The target is a DUF3253 domain-containing protein from Thalassospira.

Target sequence: MMVDDVEETRPTYAVLRQRMLSLAARRGADKSFCPSEVARSFGKNWTDLMPRIHQVAEQLCAEGLLEYQKGGISHGQNRPSGAYRLCLIPDDGD

Starting nanobody, numbered sequentially along its chain: ELQLVESGGGLVQAGGSLTVSCAASGFIPGIVLRGWSRQAPGKERELVAYIIARGVPRYEDTVKGRFTISRDNAKNTLYLQMNSLKPEDTAMYYCARGRSLDEPIPYWGQGTQVTVSG

Predicted complex (target, then binder):
């Protein structure tokens, strides 16, 4: 069961991290995204990935690459209660 | 305004190395992508190396392990070190800046030609 076993073999932390950063870059700093969008990109059974995806989001926020948002308002690195969105923090150093 | 000027292109033999650079002047807020695209004759422009914000560099599979992108923020300069060059790397190389990956990249320089013979 080569292909079907991939759905039962959970993506590694590194794969989840890479997928989240790619989605963030596609949106750019002006648009937020929901962390569940990362999970859904792996197909069915995506809800089982959500605890790991929240951990990846926390790490990327701690690294200063993403920020939490809720209701269109930035929460920085402080995860808000309930549903949240994420946004890429731009590097305006040029 | 943002202005991008590429330099460092030239003719090199297969297996050789070359570094191209991109000097930037000016400012545009919200830049999240700094990278290099290339366009070979008759082909579409492709983004081959880029840095997302302050993140880890990313590379297309065809250049991974051979190309290295880097920045010197003090000189406002982006570099692409190209090693183990192959004839299929022959292209016009463009420095790029973007506000997202999903939109057309709006900020390009004039390009610098890299030609790999042999």
């Amino acid at each position: 069961m080569m292909v079907d076993d991939v759905e039962e073999t959970r993506p590694t932390y590194a794969v989840l991290r890479q997928r989240m950063l790619s989605l963030a870059a596609r949106r750019g700093a002006d648009k937020s995204f929901c962390p569940s969008e990362v999970a859904r990109s792996f197909g069915k059974n995506w809800t089982d990935l959500m605890p790991r995806i929240h951990q990846v989001a926390e790490q990327l926020c701690a690294e200063g690459l993403l920020e939490y948002q809720k209701g269109g308002i930035s929460h920085g690195q402080n995860r808000p209660s309930g549903a949240y969105r994420l946004c890429l923090i731009p590097d305006d150093g040029d | 305004e943002l202005q991008l000027v590429e330099s460092g292109g030239g003719l090199v033999q297969a297996g050789g190395s070359l570094t191209v650079s991109c000097a930037a002047s000016g400012f545009i807020p919200g830049i999240v992508l700094r990278g290099w695209s290339r366009q070979a004759p008759g082909k579409e422009r492709e983004l081959v190396a880029y840095i997302i914000a302050r993140g880890v560099p990313r590379y297309e599979d065809t250049v991974k392990g051979r190309f290295t992108i880097s920045r010197d923020n003090a000189k406002n300069t982006l570099y692409l070190q190209m090693n183990s060059l192959k004839p299929e790397d022959t292209a016009m190389y463009y420095c790029a800046r973007g506000r997202s990956l999903d939109e057309p990249i709006p900020y390009w320089g004039q390009g610098t030609q890299v030609t790999v013979s042999g």

Every structure and binding effect here is a computer prediction, not a measurement.

## Candidate 1

Scoring the binder replacements I31K, S100W and L101D suggests poorer binding to the target. In the parent, the best design so far, Ile31 in CDR1 and Ser100 in CDR3 only graze the target, while Leu101 rests against target Ala25 and Arg26 and shares a backbone hydrogen bond with Ala25. The candidate cannot be placed reliably, so losing this nonpolar contact is only a possible cause. The starting design remains the parent.

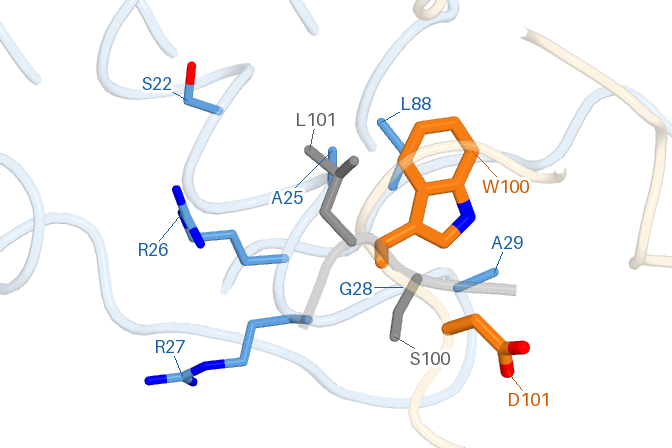
L101D and S100W, overlaid on the parent's pose near target Ala25, Arg26 and Arg27, with old side chains gray, new ones orange and target residues blue. Throughout, dashed lines are the polar contacts of just the one model drawn; the description keeps to bonds found in a majority of the models.

## Candidate 2

The binder is altered by R34G and S100R. Its predicted grip stays about as it was. Glycine gives up the binder's Arg34 contacts with target Asp91 and Asp94, while the new Arg100 forms a salt bridge with target Asp30 and a hydrogen bond to the Arg27 backbone. It also approaches the like charge of target Lys31. Gains and losses may cancel, and the parent is kept.

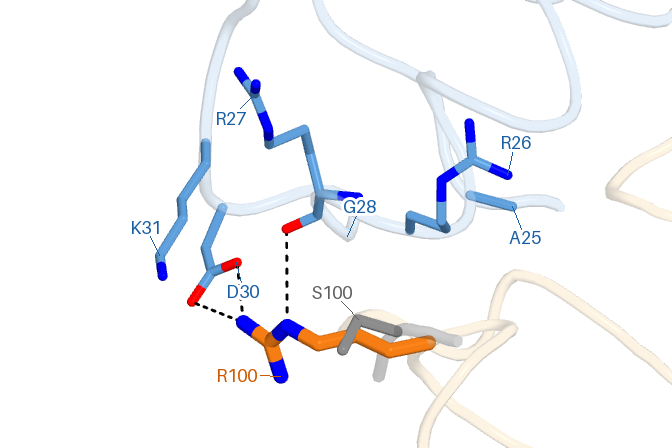
S100R beside target Arg27, Asp30 and Lys31.

## Candidate 3

Put simply, G30R and E103P are predicted to make this binder stick more tightly. Arg30 in CDR1 keeps glycine's backbone hydrogen bond to target Asp92, adding a salt bridge with Asp30, a hydrogen bond to the Ala29 backbone and contact with Pro90. Binder position 103 has no stable contact before or after, although proline might stiffen CDR3. Either replacement could contribute, and both are carried forward.

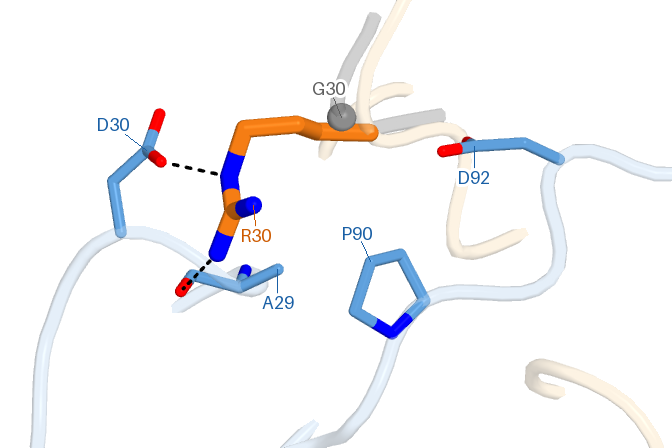
G30R with target Ala29, Asp30, Pro90 and Asp92.

## Candidate 4

With Y50F, R54K and R58G in CDR2, the target is predicted to be engaged better than by the parent. Binder Tyr50 has no lasting contact, whereas Phe50 lies against target Leu21, Ser22 and Ala25, a largely nonpolar helical patch suited to a phenyl ring. Binder residue 54 moves from target Asp91 to a hydrogen bond with the Glu63 backbone, and residue 58 loses its bond to target Ser22.

The binder shifts, bringing its Leu33 against target Ala25 and Leu88 and its Ile52 against target Leu65, while its Arg30 loses the salt bridge. Broader hydrophobic packing may explain the gain. All three replacements enter the parent.

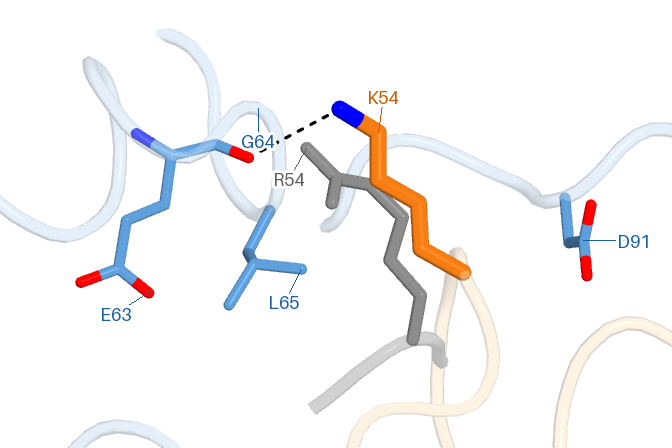
R54K with target Glu63, Gly64, Leu65 and Asp91.

## Candidate 5

Scoring F50Y, I52V and L101T suggests poorer binding. The binder shifts again: its Tyr50 leaves the helical patch, its shorter Val52 loses target Leu65, and its Leu33 parts from target Ala25 and Leu88. Binder Thr101 keeps the backbone bond to target Ala25 and adds a hydrogen bond to the Arg26 backbone, apparently too little compensation for the lost packing. The parent stands.

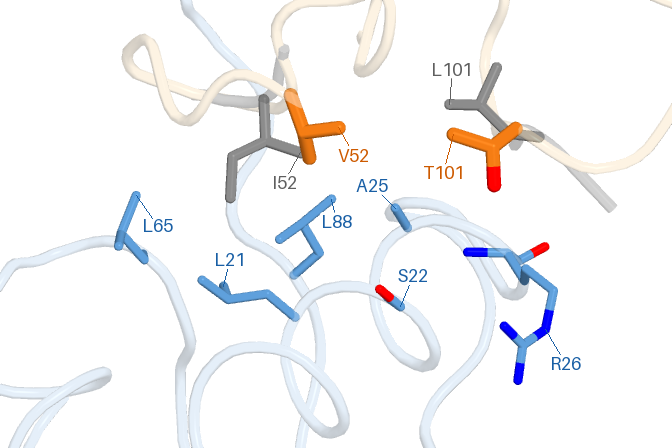
L101T and I52V among target Ala25, Arg26, Leu65 and Leu88.

## Candidate 6

The binder is altered by R34K and R99L. Its modelled grip is thereby loosened. In CDR1, residue 34 switches its salt bridge from target Asp94 to Asp91. In CDR3, Leu99 retains the backbone bond to target Ala29 and still touches Asp30, but cannot pair with its charge as arginine does. That loss is a plausible cause, and neither replacement is kept.

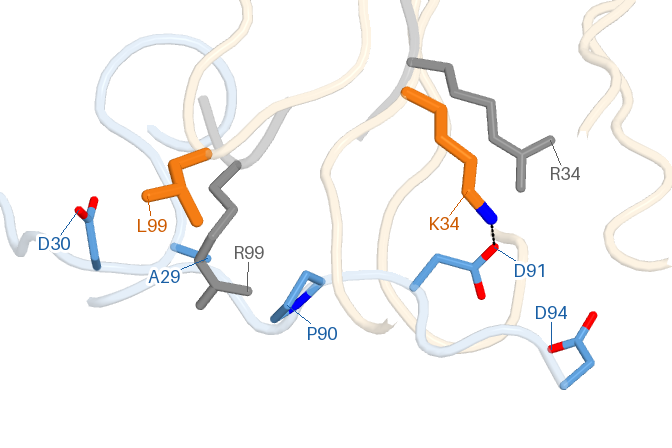
R99L and R34K with target Ala29, Asp30, Asp91 and Asp94.

## Candidate 7

R99Y and L101Y, put simply, are expected to make the binder stick less tightly. Both tyrosines merely brush the target, and CDR3 loses its backbone bonds to target Ala25 and Ala29 along with the Asp30 salt bridge. The rings may be too bulky for the loop to sit close. The parent is unchanged.

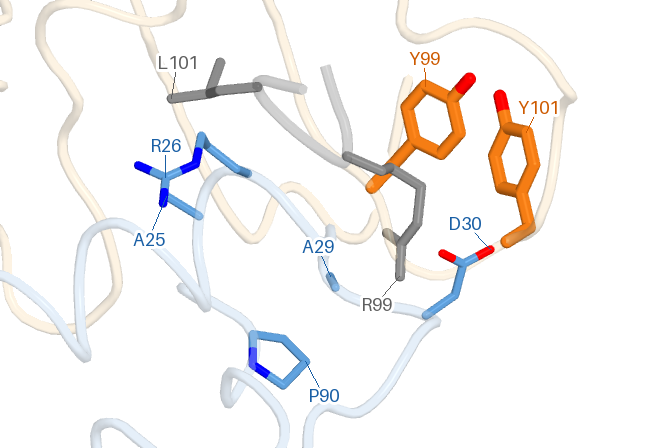
R99Y and L101Y near target Ala25, Ala29 and Asp30.

## Candidate 8

With K54T and L101W in place, predicted engagement is far worse than the parent's. No dependable binding arrangement emerges, so only the old contacts offer clues. Threonine may be too short to reach the target's Glu63 backbone, and tryptophan too large for leucine's place against target Ala25. Both are discarded.

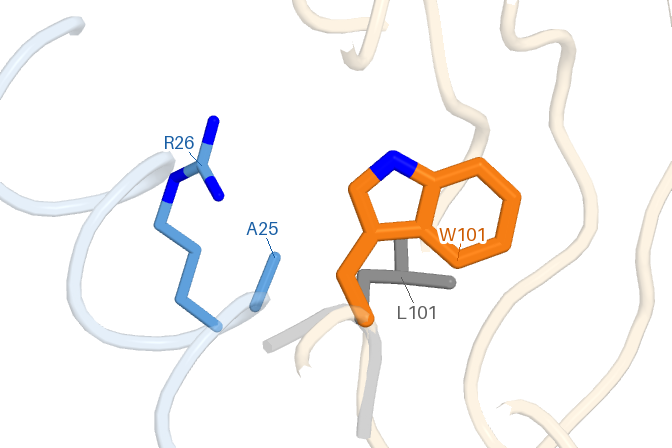
L101W beside target Ala25 and Arg26.

## Candidate 9

Scoring F50T and K54L suggests much poorer binding. The replacements remove the ring that covers target Leu21, Ser22 and Ala25 and the amine that bonds to the target's Glu63 backbone. Either loss could matter, but the candidate's position is too uncertain to read new contacts. The parent is retained.

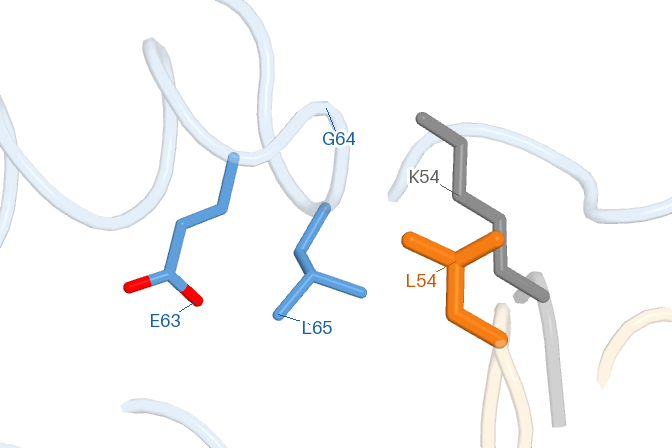
K54L near target Glu63, Gly64 and Leu65.

## Candidate 10

The binder is altered by F50R and R99Q. Its computed grip is greatly loosened. Binder Arg50 only skims target Gln18 and Ser22, probably because its charge suits the nonpolar patch poorly, and neutral Gln99 loses the bonds to target Ala29 and Asp30. The binder moves, and its Leu33 and Ile52 shed hydrophobic contacts. Neither replacement goes forward.

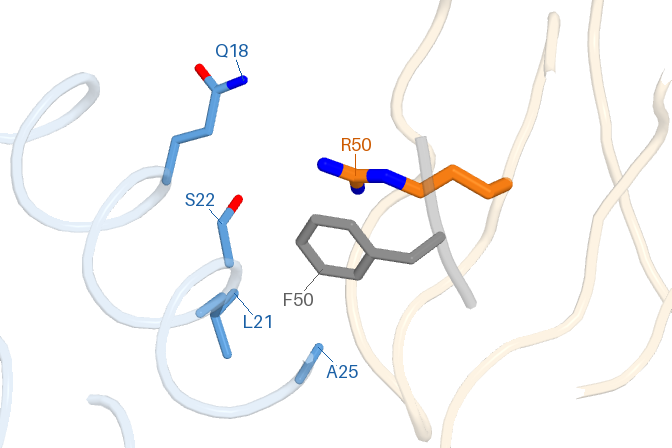
F50R with target Gln18, Leu21, Ser22 and Ala25.

## Candidate 11

Put simply, R34K and P104D make the binder stick more tightly in the prediction. Binder Lys34 again pairs with target Asp91 instead of Asp94. Position 104 in CDR3 holds no stable contact as either residue, but neighbouring Pro103 takes over from Asp102 against target Arg26, suggesting a loop adjustment. R34K also occurs in the poorer candidate 6, so its own contribution is unresolved. Both replacements join the parent.

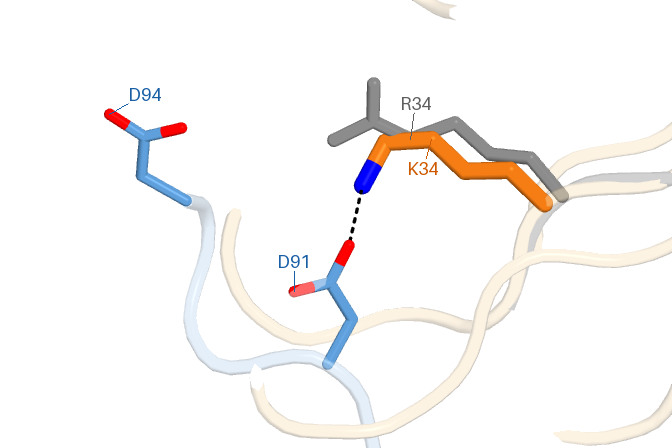
R34K with target Asp91 and Asp94.

## Candidate 12

With G58K and Y59F in CDR2, the target is modelled as far less well engaged than by the parent. Binder Phe59 preserves the backbone bond to target Gln18. Lys58, unlike glycine, reaches target Leu21, but brings positive charge near target Arg17, and binder Ile52 loses its own contact with Leu21. Repulsion and crowding are reasonable suspects. The parent stays.

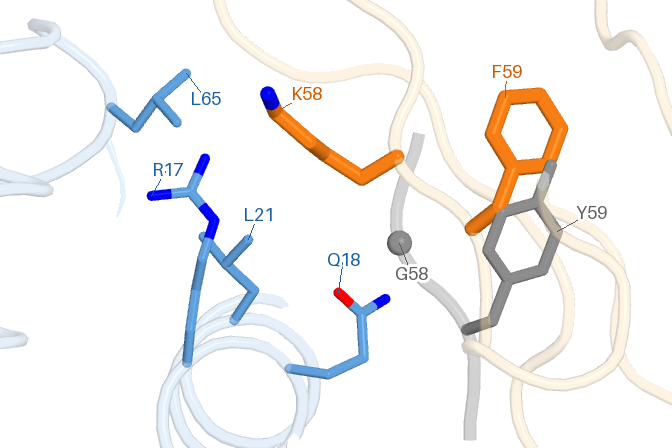
G58K and Y59F near target Arg17, Gln18 and Leu21.

## Candidate 13

Scoring R99K and L101I suggests much poorer binding. Yet binder Lys99 keeps the backbone bond to target Ala29 and the Asp30 salt bridge, losing only close packing against Asp30, and binder Ile101 meets target Ala25 as leucine does. The contacts do not explain so large a drop. The pair is set aside.

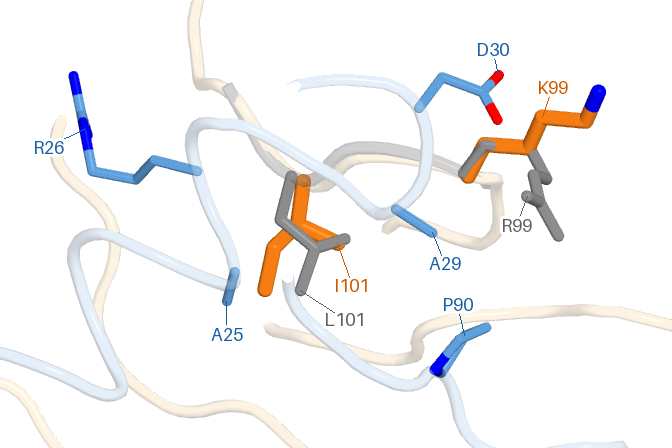
R99K and L101I with target Ala25, Ala29 and Asp30.

## Candidate 14

The binder is altered by I31Y and K54R. Its predicted grip is essentially unchanged. Binder residue 31 trades contact with target Pro90 for contact with Asp92 and a backbone bond to Asp91. Arginine at binder position 54 donates a hydrogen bond to the target's Glu63 backbone, as lysine does. The exchanges appear roughly even, and the parent is kept.

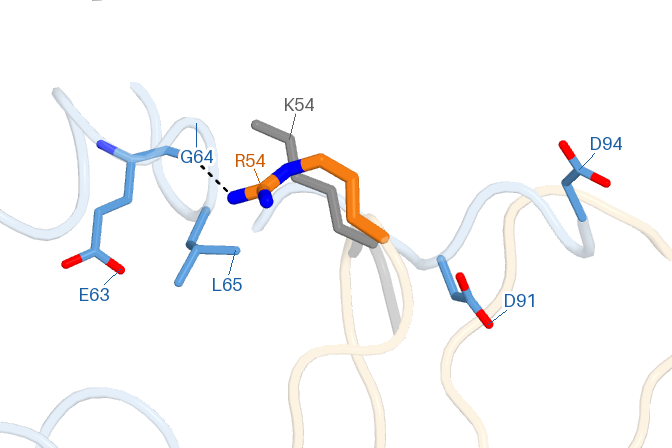
K54R near target Glu63, Gly64 and Asp91.

## Candidate 15

In short, A53G, K54R and R99L are predicted to make the binder stick less tightly. Binder Gly53 lacks the methyl group that rests on target Ile89, Arg54 here misses the target's Glu63 backbone, and Leu99 keeps its backbone bond to target Ala29 but loses Asp30. Any of these losses may contribute, and no replacement is adopted.

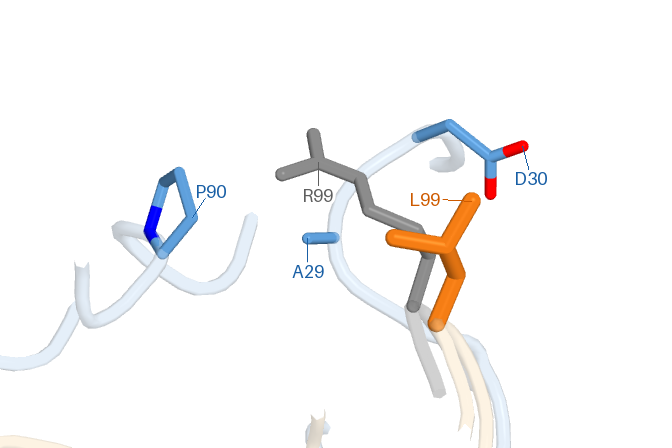
R99L with target Ala29, Asp30 and Pro90.

## Candidate 16

With F50Y and P103S in place, computed engagement is far worse than the parent's. This time binder Tyr50 stays on the helical patch and adds a hydrogen bond to the target's Ser22 backbone, while binder Ser103 loses proline's contact with target Arg26. Burying a hydroxyl or relaxing CDR3 might be costly, but the contacts alone do not account for the size of the effect. The parent is retained.

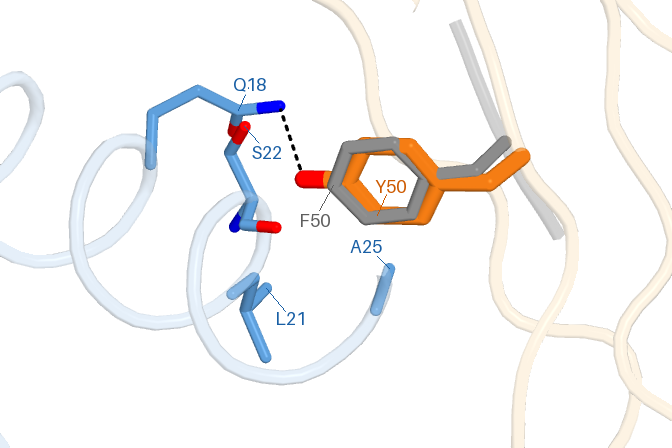
F50Y with target Gln18, Leu21, Ser22 and Ala25.

## The resulting design

Candidate 11 is the best overall and is predicted to bind far better than the start, with a confidently modelled interface. It carries G30R, R34K, Y50F, R54K, R58G, E103P and P104D.

Final sequence: ELQLVESGGGLVQAGGSLTVSCAASGFIPRIVLKGWSRQAPGKERELVAFIIAKGVPGYEDTVKGRFTISRDNAKNTLYLQMNSLKPEDTAMYYCARGRSLDPDIPYWGQGTQVTVSG

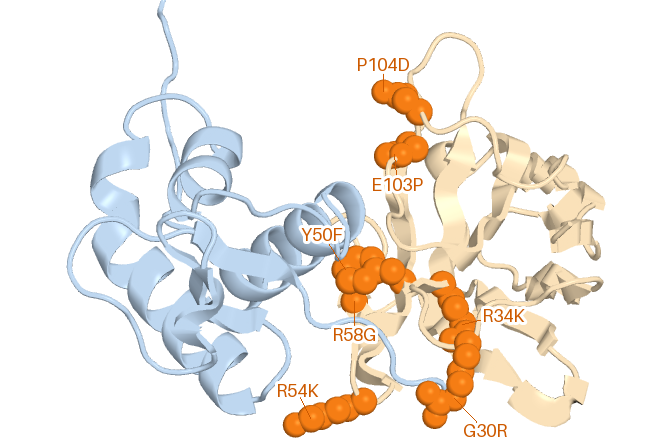
The whole final complex, with the target pale blue, the binder pale orange and side chains that differ from the start as orange spheres.

Because replacements are always tested in groups, preferences at single positions are inferences. The predictions favor a hydrophobic centre, with binder Phe50 against target Leu21, Ser22 and Ala25, and binder Leu33 and Ile52 extending the cover to target Leu65, Leu88 and Pro90. In CDR3 they favor Arg99, paired with target Asp30, and Leu101 against target Ala25, both anchored by backbone hydrogen bonds, with Pro103 resting on target Arg26.

Around this centre, they favor complementary charges. Binder Lys34 and Arg71 meet Asp91 in the target's acidic tail, while framework Glu60 and Asp61 pair with target Arg26 and Arg19, respectively. Binder position 54 appears to suit a long hydrogen-bond donor, lysine or arginine, that can reach the target's Glu63 backbone, and position 58 appears best kept small.

The predictions argue against polar or charged residues at binder position 50, even tyrosine, and against positive charge near target Arg17. They also discourage replacing binder Arg99 or Leu101: every candidate that does so is predicted to bind more weakly, including the conservative pairing of lysine and isoleucine.